Designing a Minibinder Against SarZ

How can a small protein grip a surface that mixes positive charges, polar side chains, exposed loop backbone and a hydrophobic patch? Each polar group it covers gives up water and needs a new partner, while the nonpolar parts call for a close fit. That is the problem posed by this site on SarZ, an HTH-type transcriptional regulator from Bacillaceae.

Target sequence: MSIQQLNELYMNIYHQLRFTYQDKLTHQAVRILQTIRMEEKVHVSRIAAALGVSHNTASEHVKRLIQKGYILKQRDAADERKVYLQLTERGTTTVKQHTELDEGKLAVVMQSLSLEDQETIQAGFRLLEKQARKCFSS

Starting binder, 78 residues: QSPLDRADRREQRQEVREAIALMERVLAAGDGGVSEADRSEARRLAFFFYNPQNNGYLEPDDPEVLEVRALARQVLAQ

The predicted pose of the binder on its target:
């Protein structure tokens, strides 16, 4: 099996097991929400850097996501002049729906398999995740 | 249409056009014509736009939506 065929398997698995319905997000909105989710104390300037845009442009994107109920502004306890961004429960749910497998669908598929086949899949995923982390540092 | 929806539709239209332009460059260039950063970005955009639900602010039969999905398939096939 080629690397391209292996990548195609991953893509097809994701396509079958992704959430069926999700809130509409632009690609930049997904990148913003995921940055806030994965990093600590994210400010608008960090969003501007992550997107490669001006601070004003990043601020406009963030403002719209606040108005949609995905982001909250939080005062930094260490420096009250600084405001950082935090995901709401809706923001967290929405970005997960755009980036993760639907665990309900995954459970249905796994439960349809023998215990031996479940163990084979789990071992394969653990090995790939371990080697990817070793090769590229998480 | 709300002002937020109009803004997001304009943003998605621009994203789609930029993605088309980048994917066309990457597909046309062979190994020496574009940077690794551009190839990596093209693959990320292709993965995003391969899912038709991710163009939800635009019409499903919009010519640019159809074009970006077709280019995404070609980028991901490489």
């Amino acid at each position: 099996m080629s690397i391209q065929q292996l990548n195609e398997l991953y893509m097809n698995i994701y396509h079958q097991l992704r959430f069926t319905y999700q809130d509409k997000l632009t690609h930049q909105a997904v990148r913003i929400l995921q940055t806030i989710r994965m990093e600590e104390k994210v400010h608008v300037s960090r969003i501007a850097a992550a997107l490669g845009v001006s601070h004003n442009t990043a601020s406009e994107h963030v403002k719209r996501l606040i108005q949609k109920g995905y982001i909250l502004k939080q005062r930094d306890a260490a420096d009250e002049r600084k405001v950082y961004l935090q995901l709401t429960e809706r923001g967290t749910t929405t970005v997960k729906q755009h980036t993760e497998l639907d665990e309900g669908k995954l459970a249905v598929v796994m439960q349809s398999l023998s215990l031996e086949d479940q163990e084979t899949i789990q071992a394969g995923f653990r090995l790939l995740e371990k080697q990817a982390r070793k090769c590229f540092s998480s | 249409q709300s002002p937020l929806d109009r803004a997001d539709r304009r943003e998605q239209r621009q994203e789609v056009r930029e993605a088309i332009a980048l994917m066309e460059r990457v597909l046309a260039a062979g190994d020496g014509g574009v940077s690794e950063a551009d190839r990596s970005e093209a693959r990320r955009l292709a993965f995003f736009f391969y899912n038709p639900q991710n163009n939800g602010y635009l019409e499903p039969d919009d010519p640019e939506v159809l074009e970006v999905r077709a280019l995404a398939r070609q980028v991901l096939a490489q």

At the outset, the binder's first helix faces target T26, H27, Q28, H61, R64, Q67 and K68. Its second helix meets target Y10, M11, Y14, T26, H27 and R31, and the loop that follows runs along the target loop from R18 to T26.

All structures and binding effects described here are computed, and would need experiments to confirm them. Each mutant carries one binder substitution and is compared with the working design, meaning the best design so far.

1. What does E41W do in the second helix? Result: The modelled interface improves, and W41 joins the working design. The glutamate forms a salt bridge with target R31, whereas the tryptophan lies against both R31 and target H27. A broad ring covering these flat side chains may be worth more than one ion pair.

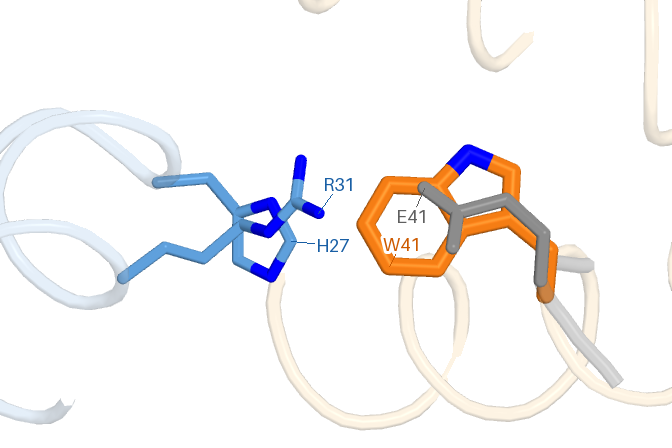
Binder substitution E41W, with the old side chain in gray, the new one in orange, and target H27 and R31 in blue. Throughout, dashed lines are the polar contacts of just the one model drawn; only those that persist from model to model count as bonds in the text.

2. How does E15D, which shortens an acid in the first helix, fare? Result: This mutant is predicted to bind worse, so E15 stays. Glutamate rests against target T26 and H27 and hydrogen-bonds to the backbone of H27 and Q28. Aspartate touches and bonds to Q28 alone, suggesting that the extra methylene is needed to reach the backbone.

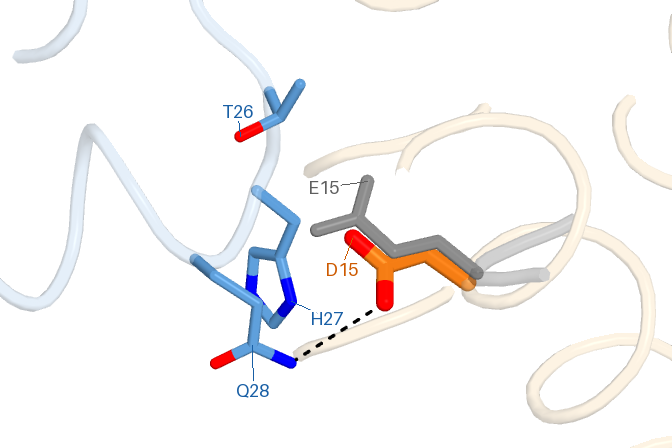
Binder E15D beside target T26, H27 and Q28.

3. What follows from F48I in the second helix? Result: The mutant ranks far lower and is dropped. Phenylalanine covers target T26 and H27, but isoleucine reaches only H27. Binder W41 and L45 also lose their nonpolar contacts with the target, although binder D8 gains one with T26. The aromatic ring probably helps seat this whole stretch of helix.

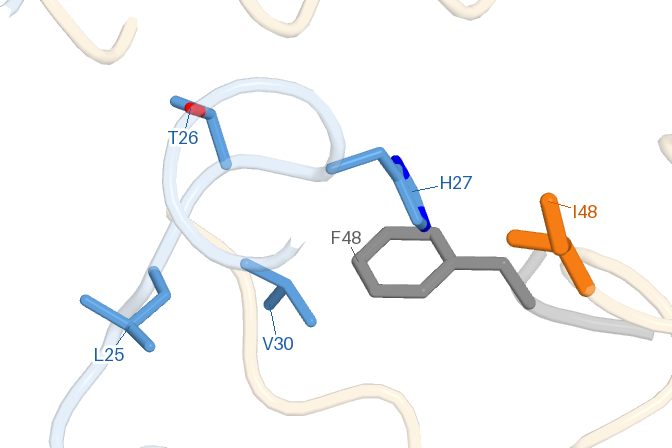
Binder F48I with target L25, T26, H27 and V30.

4. What is the effect of Y57T in the binder's loop? Result: It is predicted to be strongly deleterious, and Y57 remains. Tyrosine lies along target K24, L25 and T26, with hydrogen bonds to the K24 backbone and to target K68. The mutant cannot be placed reliably on the target, so its contacts are unknown. Threonine is presumably too short to span these partners.

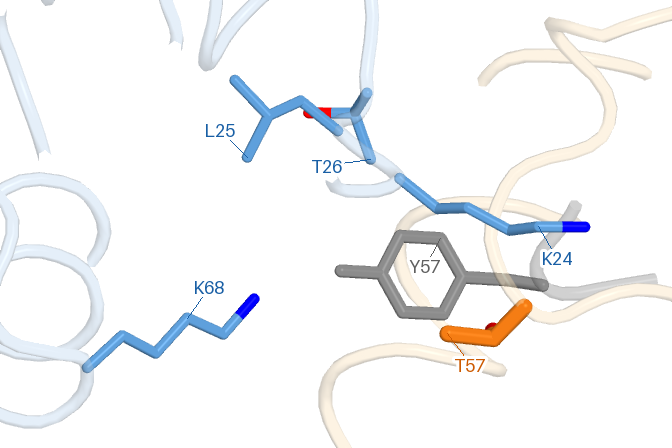
Binder Y57T with target K24, L25, T26 and K68.

5. And what about a longer polar side chain there, Y57Q? Result: The modelled interface deteriorates sharply, and tyrosine is again retained. Glutamine only grazes target K24. Binder L4 and D5 also lose their hold on target K68, as does binder A7 on target R64. Both replacements can form hydrogen bonds, so the missing ingredient is likely the large, rigid ring.

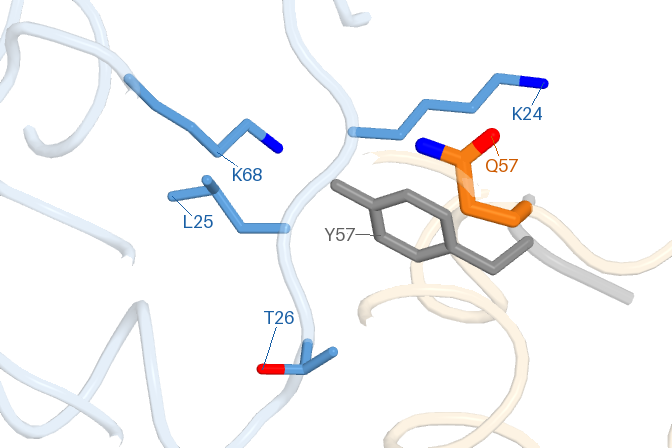
Binder Y57Q near target K24, L25, T26 and K68.

6. Does Q78K, at the binder's C-terminus, make a difference? Result: It is predicted to be neutral and is not adopted. Q78 hydrogen-bonds through its backbone to target Q4, which the lysine merely brushes, and binder Q53 no longer rests against target T20. These contacts appear to count for little.

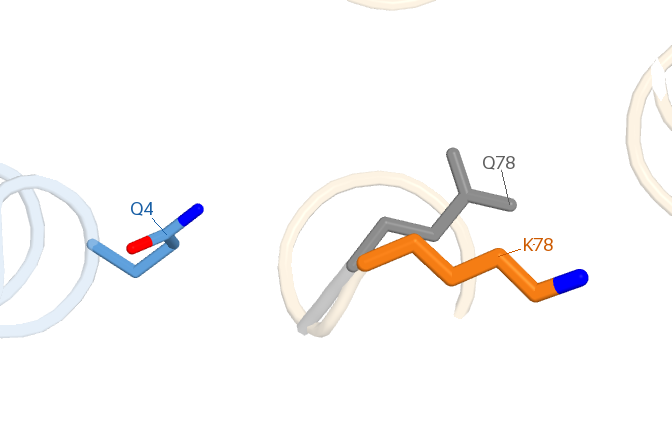
Binder Q78K next to target Q4.

7. What happens when R44E reverses a charge in the second helix? Result: The mutant is predicted to bind better and becomes the working design. The arginine has no stable partner, and in the starting design it sits near the like-charged target R31. Glutamate leans on target H27 and hydrogen-bonds to it, and probably suits the positive surroundings better. Elsewhere, binder E11 gains a hydrogen bond to target Q28 while fitting less closely against target H61, and binder Q53 settles against target Q22.

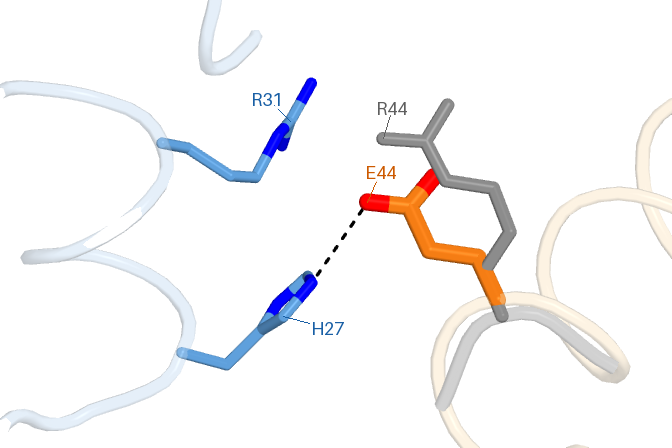
Binder R44E with target H27 and R31.

8. How does a larger ring, F48W, compare? Result: The two designs rank about equally, and F48 is kept. Tryptophan preserves the phenylalanine's current contacts with target T26, H27 and V30 and adds target H98. There seems to be room for a bigger aromatic group, but no evident reward for it.

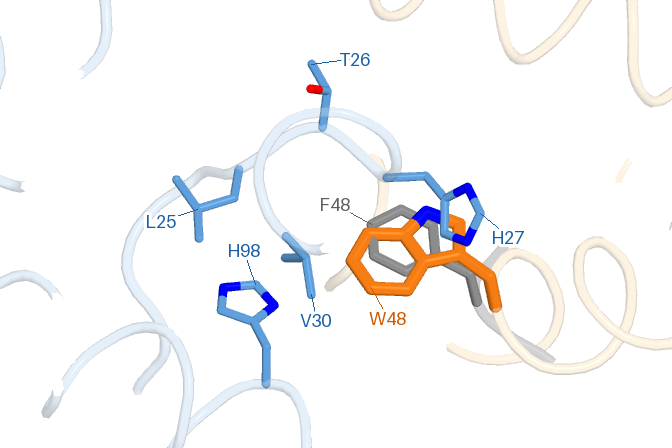
Binder F48W among target L25, T26, H27, V30 and H98.

9. What comes of E11Q, an acid-to-amide substitution in the first helix? Result: This mutant is far inferior by the score, so E11 stays. Glutamate hydrogen-bonds to target T26, Q28 and H61 and forms a salt bridge with target R64. Glutamine still touches T26, but of those bonds keeps only the one to Q28. Binder Q53 also loses its bond to the target T20 backbone. The network around position 11 apparently depends on a carboxylate.

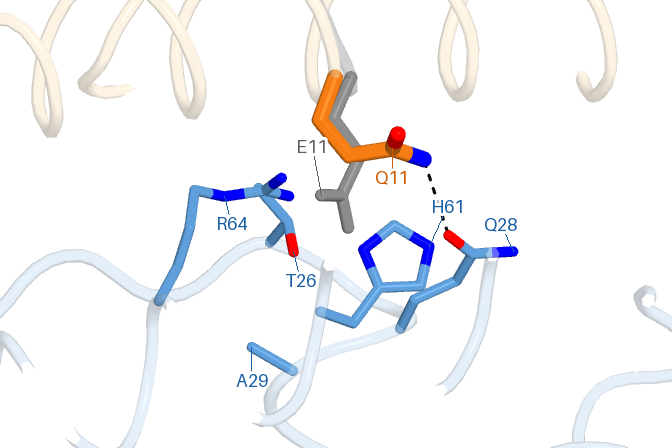
Binder E11Q with target T26, Q28, H61 and R64.

10. What does the loop substitution N55L bring? Result: The mutant ranks higher, and L55 is carried forward. Neither asparagine nor leucine makes a lasting contact with the target, so the contacts do not explain the gain. An effect on the loop's own shape is one possibility.

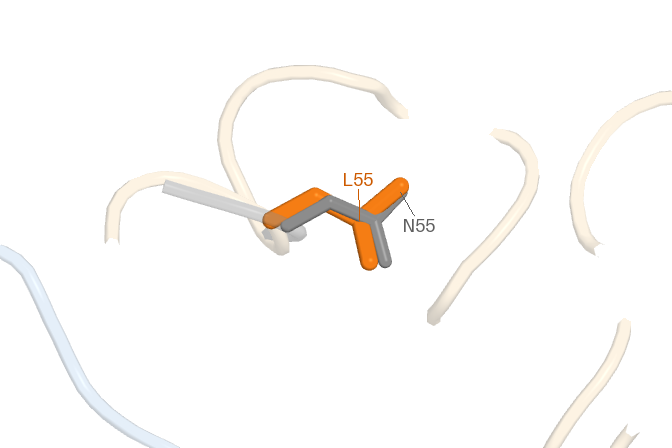
Binder N55L, with no target residue near enough to be drawn.

11. How does the neighbouring substitution N54D turn out? Result: It is predicted to be deleterious, and N54 remains. Asparagine hydrogen-bonds to target Q22. Aspartate instead forms a salt bridge with target R18 and bonds through its backbone to target Y21. Binder Q53 loses its close fit against Q22, while binder E11 gains one against target Q28. The new ion pair may not repay the disturbance around Q22.

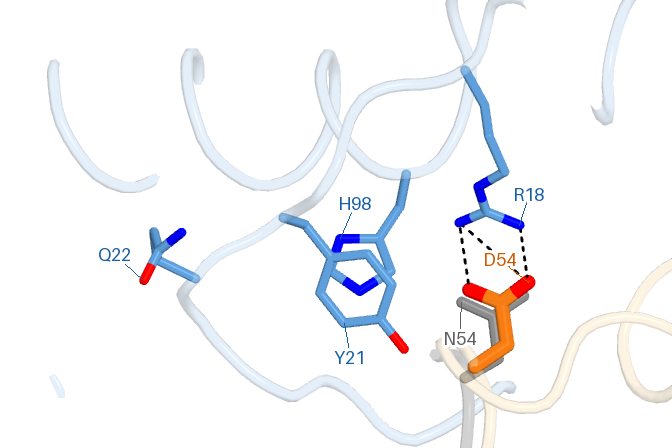
Binder N54D with target R18, Y21, Q22 and H98.

12. What does F48W do now that L55 is present? Result: Predicted binding is essentially unchanged, and phenylalanine stays. This time tryptophan touches target H27 and V30 but gives up T26, as does binder E15. In the loop, binder N51 and Q53 gain hydrogen bonds to target Y21, while Q53 loses its bond to the target T20 backbone. The gains and losses seem to balance.

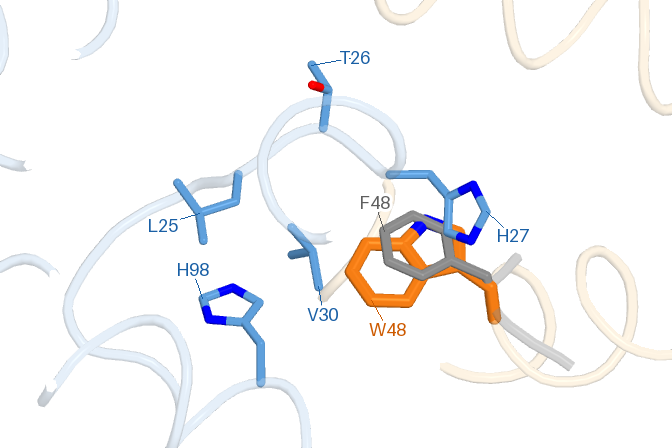
Binder F48W alongside target L25, T26, H27, V30 and H98.

13. What is the outcome of the charge reversal E15R? Result: The mutant is predicted to bind far worse and is discarded. No dependable bound arrangement emerges to compare with the glutamate's hydrogen bonds to the backbone of target H27 and Q28. Backbone NH groups need an acceptor, which an arginine side chain cannot supply. Together with E15D, this suggests that both chemistry and length matter here.

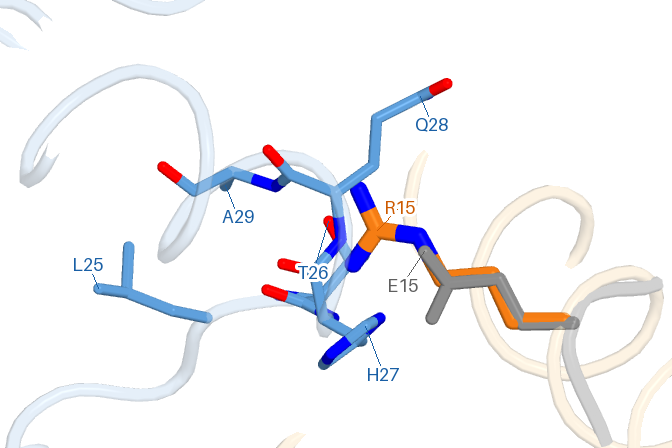
Binder E15R, laid onto the earlier design's pose, with target L25 through A29.

14. Does another reversal in the first helix, E24K, matter? Result: The ranking hardly moves, and the working design keeps E24. Neither side chain engages the target consistently, which plausibly explains why either charge is tolerated.

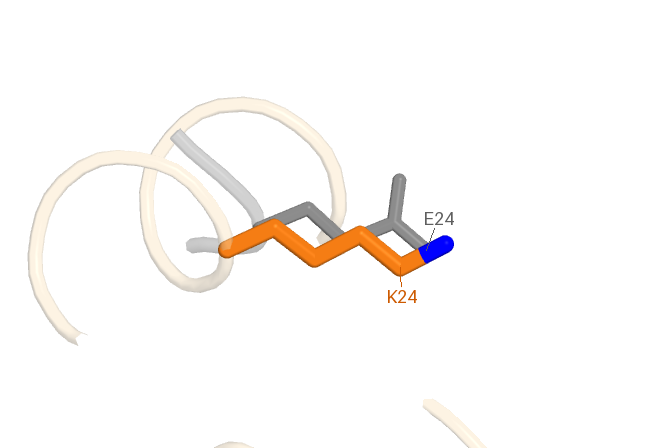
Binder E24K, with no target residue close enough to show.

15. What happens when L4E puts an acid near the binder's N-terminus? Result: The mutant is about level by the score, and L4 stays. Like leucine, glutamate lies against target R64, Q67 and K68. It forms no salt bridge despite the positive neighbours, a reminder that nearby opposite charges do not always pair.

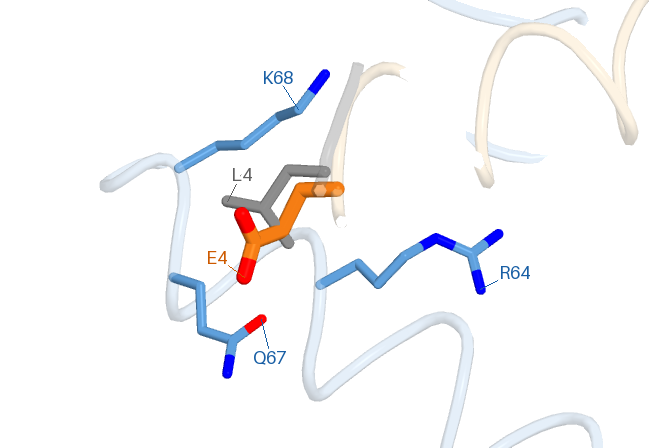
Binder L4E facing target R64, Q67 and K68.

16. And how does the isomer fare, in L4I? Result: This substitution is predicted to be neutral and is not kept. Isoleucine retains contact with target Q67 and K68 but not R64, and binder D5 loses its salt bridge to K68. This end of the interface appears forgiving.

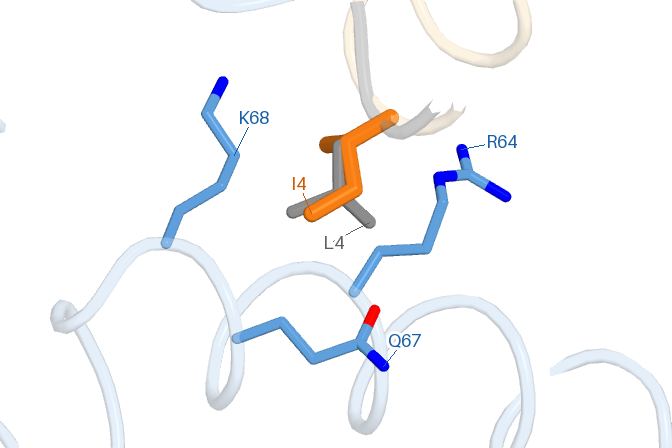
Binder L4I beside target R64, Q67 and K68.

17. What does a positive charge do at position 11, in E11R? Result: The modelled interface deteriorates, and E11 is retained. Arginine rests against target T26 and Q28 but makes neither the glutamate's hydrogen bonds nor its salt bridge to target R64. Binder A7 and D8 also lose interactions with R64, and binder A77 its bond to target Q4. This again points to a need for the carboxylate, though the contacts do not explain why glutamine costs more than arginine.

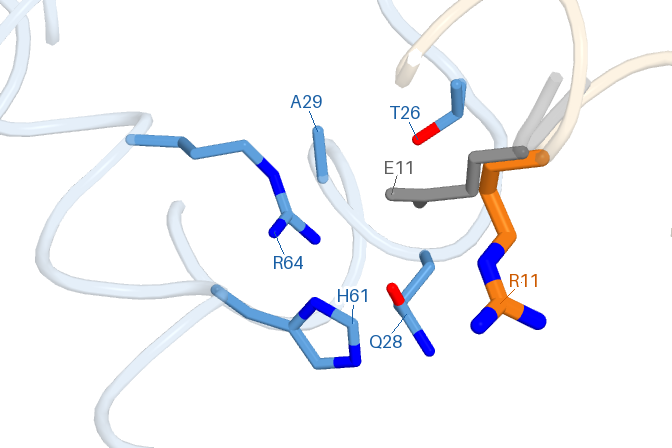
Binder E11R among target T26, Q28, H61 and R64.

The best design overall carries E41W, R44E and N55L. It ranks far higher than the starting binder, and its interface is predicted with confidence.

Final sequence: QSPLDRADRREQRQEVREAIALMERVLAAGDGGVSEADRSWARELAFFFYNPQNLGYLEPDDPEVLEVRALARQVLAQ

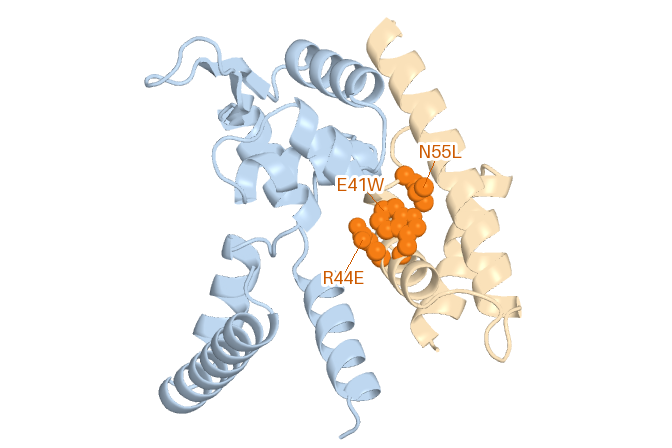
The whole final complex, with the target in pale blue, the binder in pale orange, and side chains that differ from the start as orange spheres.

What, then, does SarZ want from a binder? The predictions favor acids and aromatic rings gathered around target T26, H27 and Q28. On the binder, they favor glutamate at position 11 to link that segment with target H61 and R64, at 15 to reach its backbone, and at 44 to bond with target H27. They also favor tyrosine at binder position 57 along the target loop, phenylalanine or tryptophan at 48, and tryptophan at 41 over target H27 and R31.

In the binder's loop, asparagine is preferred to aspartate at 54, and leucine to asparagine at 55, the latter for no reason visible in the contacts. Binder positions 4, 24 and 78 tolerate the substitutions tried. The predictions argue against neutralizing or reversing the charge of binder E11, shortening E15 or making it positive, and giving up the aromatic ring at 48 or 57.